# Fitting a helical minibinder to a Pseudomonas GNAT acetyltransferase

The chemical problem at this site on a Pseudomonas GNAT family acetyltransferase is its mixed surface. Greasy and charged side chains lie close together across helices, strands and loops, and a binder has to compensate for any water it strips from the polar groups. All the structures and binding outcomes here come from a prediction model, with nothing measured at the bench.

Target sequence: MPYTADILKRFNEDTDDLDGGFWVEKLRDGTPMLIRQLADKDRDREFSFLNDLGKGMAHFRFLGSFSKYAKVHDQLMDIDLHNRMAYIALAFENDELTEIGVARYGAYEGDAHCEFAIAVSEKWQRRGVATALMKRLMETATSEGFSKISSMDASGNLAMDGLAMSIGFTRFKDEQHGPRVFHEYILAL

Starting minibinder, 66 residues: MEPFTKEDQKNMEETAKIVLELKDILDNRAGELSKQELYDAQYAYEAYVIELAAYEYKKEKWEAAQ

Co-folded model of the target and the binder:
Amino acid sequence: MPYTADILKRFNEDTDDLDGGFWVEKLRDGTPMLIRQLADKDRDREFSFLNDLGKGMAHFRFLGSFSKYAKVHDQLMDIDLHNRMAYIALAFENDELTEIGVARYGAYEGDAHCEFAIAVSEKWQRRGVATALMKRLMETATSEGFSKISSMDASGNLAMDGLAMSIGFTRFKDEQHGPRVFHEYILAL
Amino acid sequence: MEPFTKEDQKNMEETAKIVLELKDILDNRAGELSKQELYDAQYAYEAYVIELAAYEYKKEKWEAAQ
Repeated sequence: MPYTADILKRFNEDTDDLDGGFWVEKLRDGTPMLIRQLADKDRDREFSFLNDLGKGMAHFRFLGSFSKYAKVHDQLMDIDLHNRMAYIALAFENDELTEIGVARYGAYEGDAHCEFAIAVSEKWQRRGVATALMKRLMETATSEGFSKISSMDASGNLAMDGLAMSIGFTRFKDEQHGPRVFHEYILAL
Repeated sequence: MEPFTKEDQKNMEETAKIVLELKDILDNRAGELSKQELYDAQYAYEAYVIELAAYEYKKEKWEAAQ
């Protein structure tokens, strides 16, 4: 509809700005989702999301017991929009606007290389959420002057392998840390 | 596949109007709101934007099938 399209067009034009806005995207089945910058108002929502990811995802992102989630959560909410940036994906679930995924990067001051992490709730995996989040995250990293974005993951993370294939990350055979083998996924920006 | 009805069209246009009103409030008059009102307006804005996108998708899918 022209009226509807005009509204979404204006919002999408505004959201090309790093400070700006919201992106409304459609998943492969047409379900709409909202991607935007993670903000302090999301603190309780993000905490609930991390708890719902469960033990399996926690092993890949946080490397610790449940008691570490609270400390890591405070660090993950520490966003400066330059060296530490995060995007949240929201969709309706059970009549509530619910977090279905998050992507973030972090870098030390002055580095041209940032590291990313991404999580998508199990119900929403393999529907394009991770790809859409990473697109926004990589656009921001490029705009902020980073030349490279990477992640380190344990061997056997099929969701990460799928995302890397979809986006075009190069997977390097990587370091052995005790009995575990880790892969580094790298994309030049 | 569900048809896109005249009632759907009316509801979509009403939703779009609400989205515009909320965006104007958030962009231009946020300082007039209490913290709770601001939170409620932001939540409503995001919810209506998603609802509007759902109507647009339903319409596009129906029209493509005609």

Each step makes one change to the current lead, meaning the best design so far. The starting design has no reliably predicted placement on the target.

## Step 1: K59E

So here's the deal with the K59E variant: it is predicted to bind the target worse. The change reverses a charge on binder helix 2. Neither version docks convincingly, so contacts can't explain the drop, and the starting design remains the current lead.

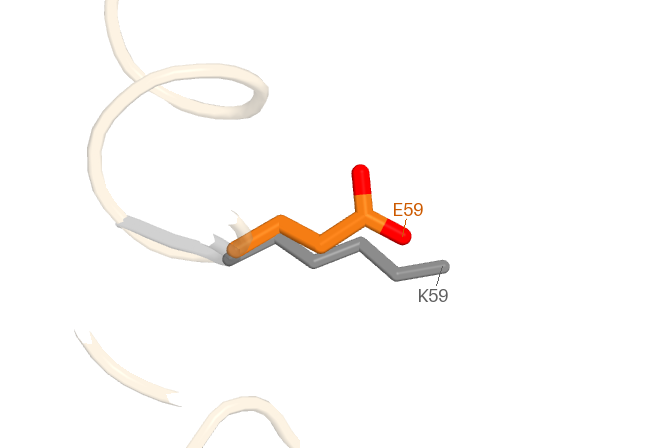
K59E, with the old binder laid onto the new pose, the old side chain gray and the new one orange; target residues, blue in other close-ups, are too distant to draw. Dashes in these pictures mark polar contacts in a single prediction; the text goes by what most predictions agree on, which may be fewer bonds.

## Step 2: Y43D

The model's call on Y43D: far better. The binder goes from an uncertain placement to a well-defined one, in which Asp43 on helix 2 forms salt bridges with target Lys41 and Arg45 and rests against target Leu97. A short carboxylate probably complements this positive patch in a way that bulky, neutral tyrosine cannot. Y43D is carried forward.

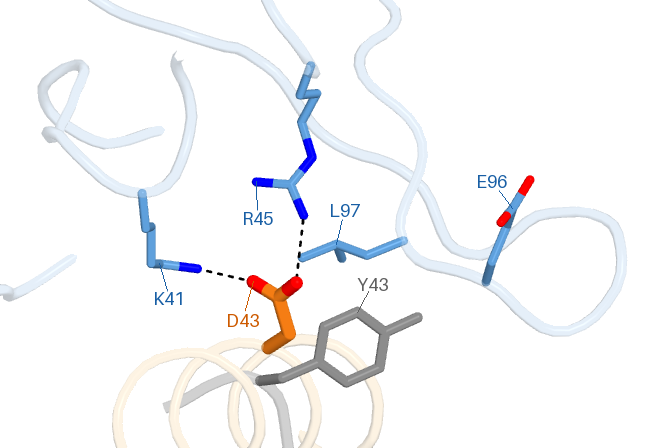
Y43D, shown with target Lys41, Arg45, Glu96 and Leu97.

## Step 3: I50V

Per the model, binding after I50V moves neither up nor down relative to the current lead. Ile50 on binder helix 2 sits against target Pro32, Leu34, Ala91 and Phe92. Valine, one carbon smaller, trades Ala91 for Leu97. Nearby, binder Ala47 picks up target Leu97 while binder Asp43 and Glu46 lose it, and binder Lys23 leaves target Phe11.

This greasy strand surface seems to accept either branched side chain with some reshuffling. Ile50 stays.

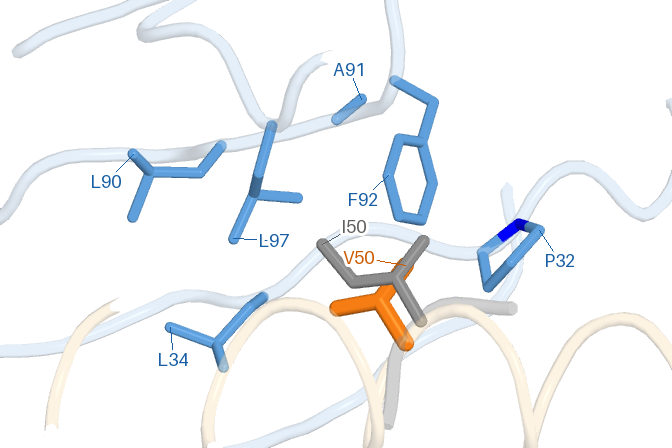
I50V, shown with target Pro32, Leu34, Leu90, Ala91, Phe92 and Leu97.

## Step 4: Y39E

Here's the takeaway for Y39E: predicted binding deteriorates sharply. Tyr39 on binder helix 2 lies against target Lys41, whereas the glutamate variant can't be placed reliably. An acid near a lysine looks attractive on paper, but the ring may be covering the lysine's hydrocarbon stem, and neighboring target Asp40 could repel the new charge. Tyr39 is kept.

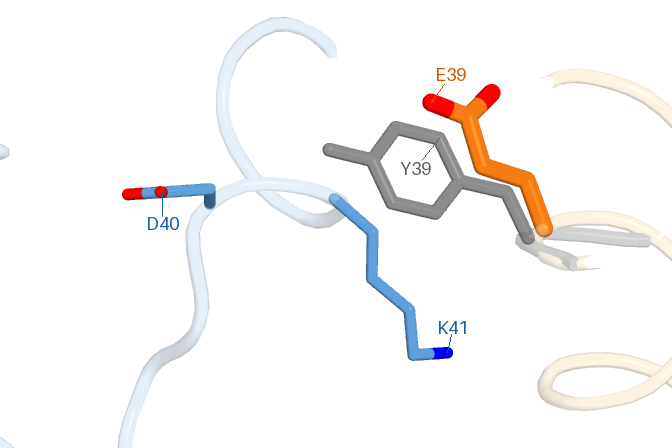
Y39E laid onto the earlier pose, with target Asp40 and Lys41.

## Step 5: A54D

The deal with A54D is that it is expected to bind far worse. Ala54 on binder helix 2 nestles against target Pro32, and with aspartate there the model no longer settles on a complex. The likely cost is forcing a larger, charged group against a nonpolar ring that can't replace its water. The change is dropped.

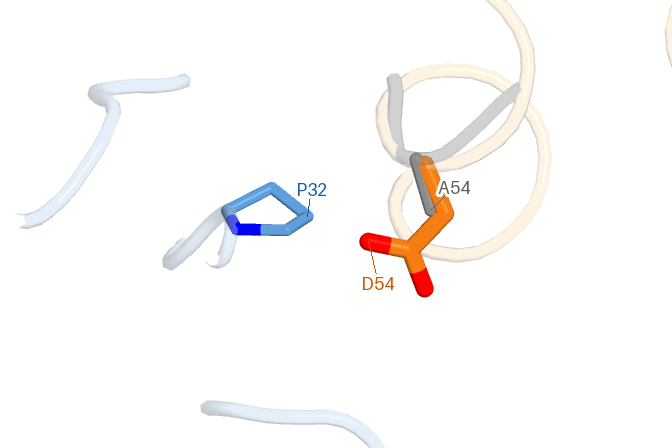
A54D laid onto the earlier pose, with target Pro32.

## Step 6: Q42W

For Q42W, the computed call is far worse. Gln42 on binder helix 2 leans on target Lys41, and the tryptophan variant has no dependable docking. My reading is that a rigid indole crowds the area around that lysine, where a slim, flexible glutamine fits. Gln42 stays.

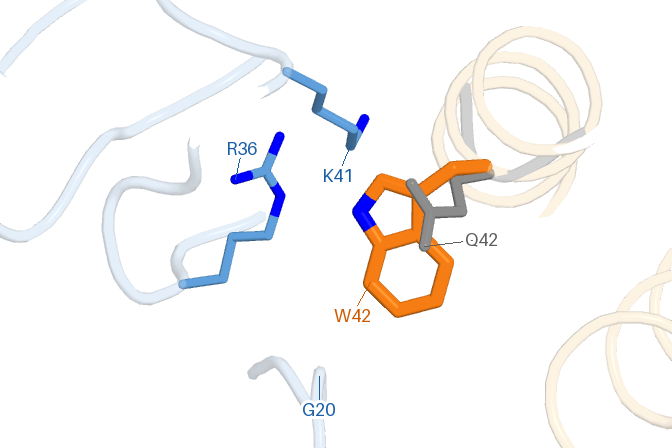
Q42W laid onto the earlier pose, with target Gly20, Arg36 and Lys41.

## Step 7: E56P

Modelled binding after E56P moves steeply downward from the current lead. Glu56 on binder helix 2 touches target Leu8, and with proline the binder's position becomes uncertain. Proline lacks the backbone NH needed for helical hydrogen bonding, so a distorted helix may matter more than the lost contact. Glu56 is retained.

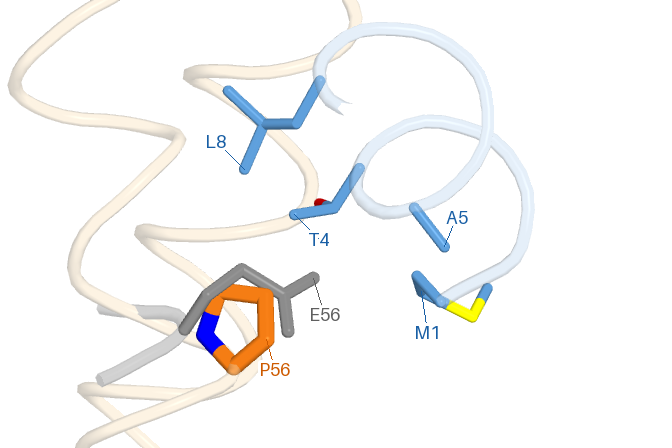
E56P laid onto the earlier pose, with target Met1, Thr4, Ala5 and Leu8.

## Step 8: V19Y

The takeaway for V19Y: computed binding deteriorates badly. Val19 on binder helix 1 only grazes target Ile7, yet tyrosine leaves the model without a trustworthy arrangement. A light contact doesn't guarantee spare room, and the large ring probably can't fit between the binder and the target helix. The current lead keeps valine.

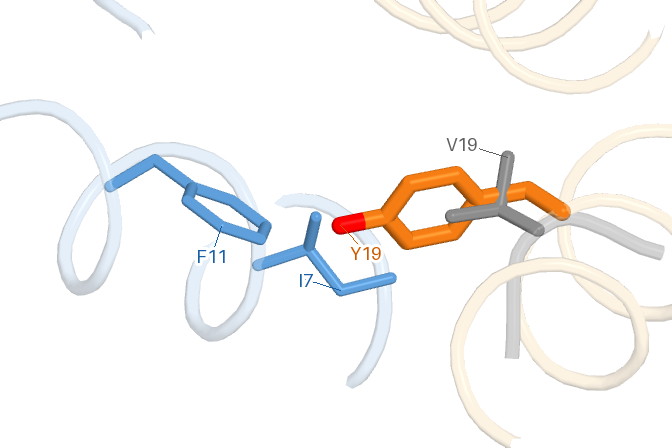
V19Y laid onto the earlier pose, with target Ile7 and Phe11.

## Step 9: Y45F

Here's the deal with Y45F: the model has it binding better. Both rings at this position on binder helix 2 meet target Phe11 and Phe22, and the only contact difference is that binder Ala53 loses target Leu8. That doesn't explain the gain. Plausibly, removing the hydroxyl avoids partly burying a polar group in an aromatic patch. The current lead now carries Y43D/Y45F.

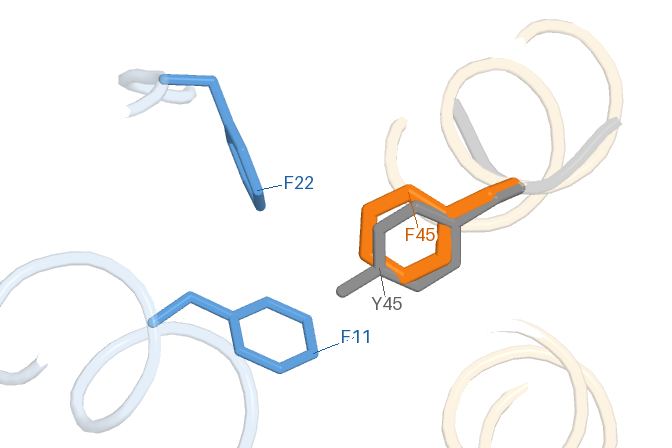
Y45F, shown with target Phe11 and Phe22.

## Step 10: A16K

The predicted call on A16K: no real difference. Ala16 on binder helix 1 contacts target Tyr3, while lysine finds no consistent partner. The binder also shifts, its Val19 leaving target Phe11 and its Leu20 leaving target Ile7. Since this costs so little, these helix 1 contacts may be secondary. Ala16 stays.

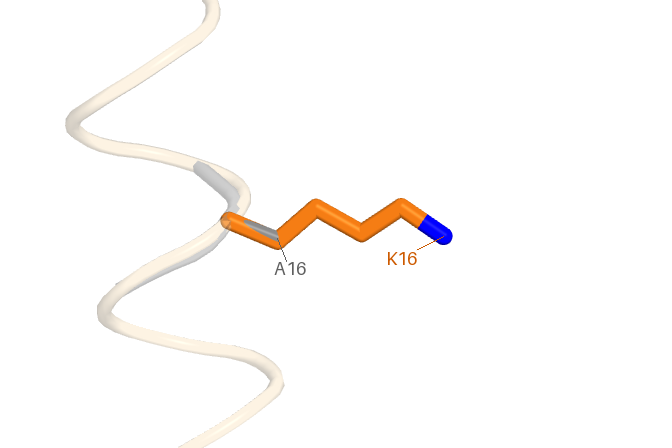
A16K, with the old binder laid onto the new pose and no target residue near enough to draw.

## Step 11: D43W

Per the model, D43W sends binding a long way downward. Tryptophan still touches target Arg45 and Leu97, but the aspartate's salt bridges to target Lys41 and Arg45 are gone. Binder Glu46, Ala47 and Ile50 also lose target Leu97, Phe92 and Ala91, respectively.

A new hydrogen bond from binder Tyr57 to the backbone of target Asp29 apparently can't make up for the missing charge and disturbed packing. Asp43 is kept.

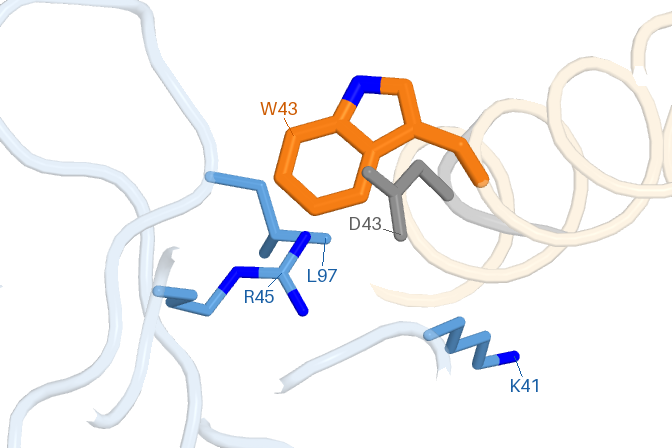
D43W, shown with target Lys41, Arg45 and Leu97.

## Step 12: E46G

Here's the takeaway for E46G: expected binding deteriorates severely. Glu46 on binder helix 2 forms salt bridges with target Arg36 and Lys41 and lies along target Leu34, Arg36 and Leu97. With glycine, no clear binding mode emerges. Losing the side chain removes charge and packing together, and glycine may also loosen the helix, so the causes can't be separated. Glu46 stays.

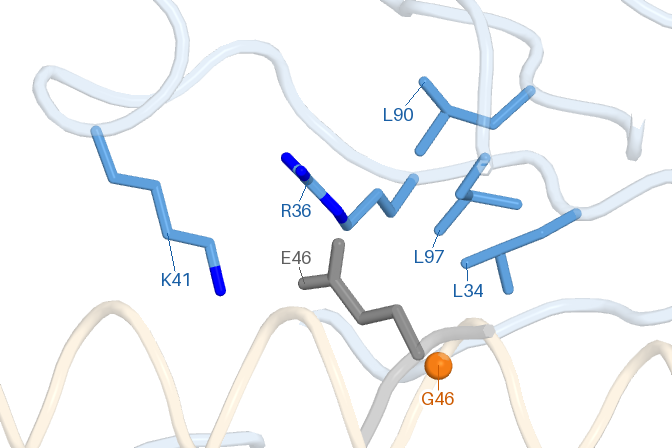
E46G, shown with target Leu34, Arg36, Lys41, Leu90 and Leu97.

## Step 13: V19I

So the deal with V19I is that it is predicted to bind about the same. In the current lead, binder Val19 rests on target Phe11. Isoleucine just brushes target Ile7 and Phe11, while binder Leu20 gains target Tyr3. The position seems to tolerate an extra carbon, though not the bulk of tyrosine. The change isn't carried forward.

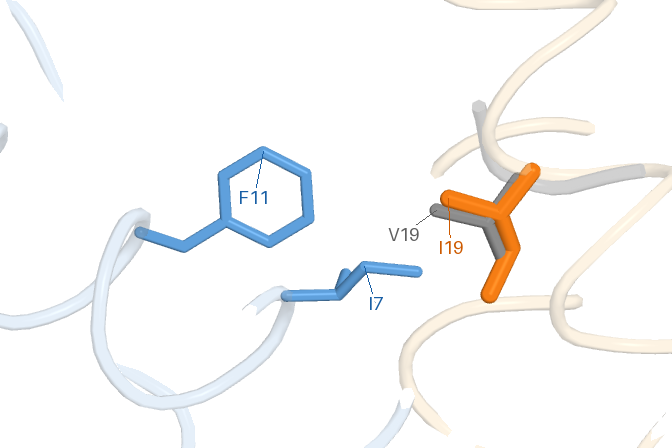
V19I, shown with target Ile7 and Phe11.

## Step 14: E46L

The model's call on E46L: far worse. Binder Glu46 pairs with target Arg36 and Lys41, which leucine cannot do, and the variant's placement is unresolved. Leucine favors helices and could in principle suit target Leu34 and Leu97. Taken with the glycine result, this points to the carboxylate as the feature that matters. Glu46 is retained.

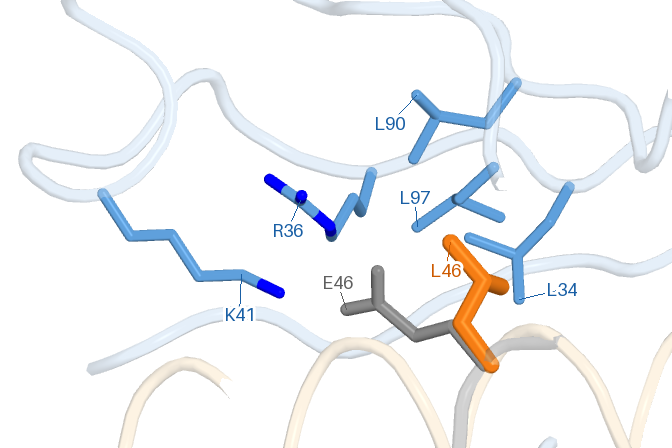
E46L laid onto the earlier pose, with target Leu34, Arg36, Lys41, Leu90 and Leu97.

## Step 15: D43V

Relative to the current lead, predicted binding after D43V moves sharply downward. Valine gives up the salt bridges to target Lys41 and Arg45 and only skims target Leu97. Binder Glu46 loses that leucine, and binder Ile50 loses target Ala91. Valine is close to aspartate in size, so missing charge is the simplest explanation covering tyrosine, tryptophan and valine alike. Asp43 stays.

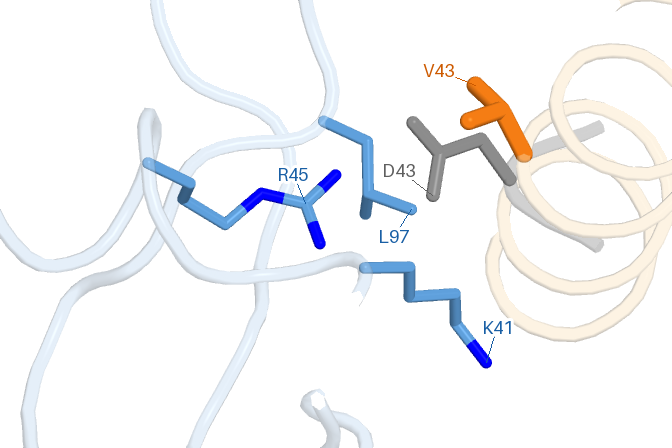
D43V, shown with target Lys41, Arg45 and Leu97.

## What this target wants from a binder

The best design in the series is Y43D/Y45F, predicted to bind far better than the start and with a confidently modelled interface.

Final sequence: MEPFTKEDQKNMEETAKIVLELKDILDNRAGELSKQELYDAQDAFEAYVIELAAYEYKKEKWEAAQ

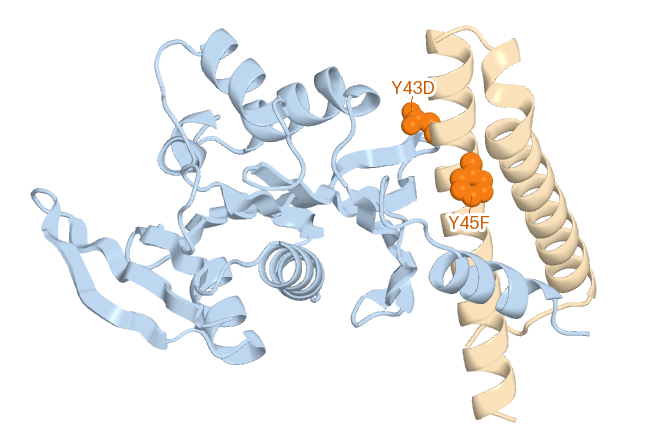
The whole final complex, with the target pale blue, the binder pale orange and the side chains that differ from the start as orange spheres.

The predictions favor an interface carried mainly by binder helix 2, with acids at positions 43 and 46 facing target Arg36, Lys41 and Arg45. Every uncharged alternative tried at those positions fares far worse. Placement matters, though: around the same lysine, the model prefers binder Tyr39 to another acid, and binder Gln42 to a bulky tryptophan.

The greasy surfaces call for nonpolar side chains of matching size. That means phenylalanine at binder position 45 against target Phe11 and Phe22, isoleucine or valine at 50 over the target strands, and alanine at 54 against target Pro32. Farther along, binder Tyr57 contacts target Lys26 and Gly30, and binder Glu60 forms a salt bridge with that lysine, though no step tests either position.

Binder helix 1 looks more forgiving, accepting lysine at 16 and isoleucine at 19 without gain. The things to avoid, going by the predictions, are removing either key acid, adding an acid at 39 or 54, putting a large ring at 19 or 42, and placing proline in helix 2 at 56.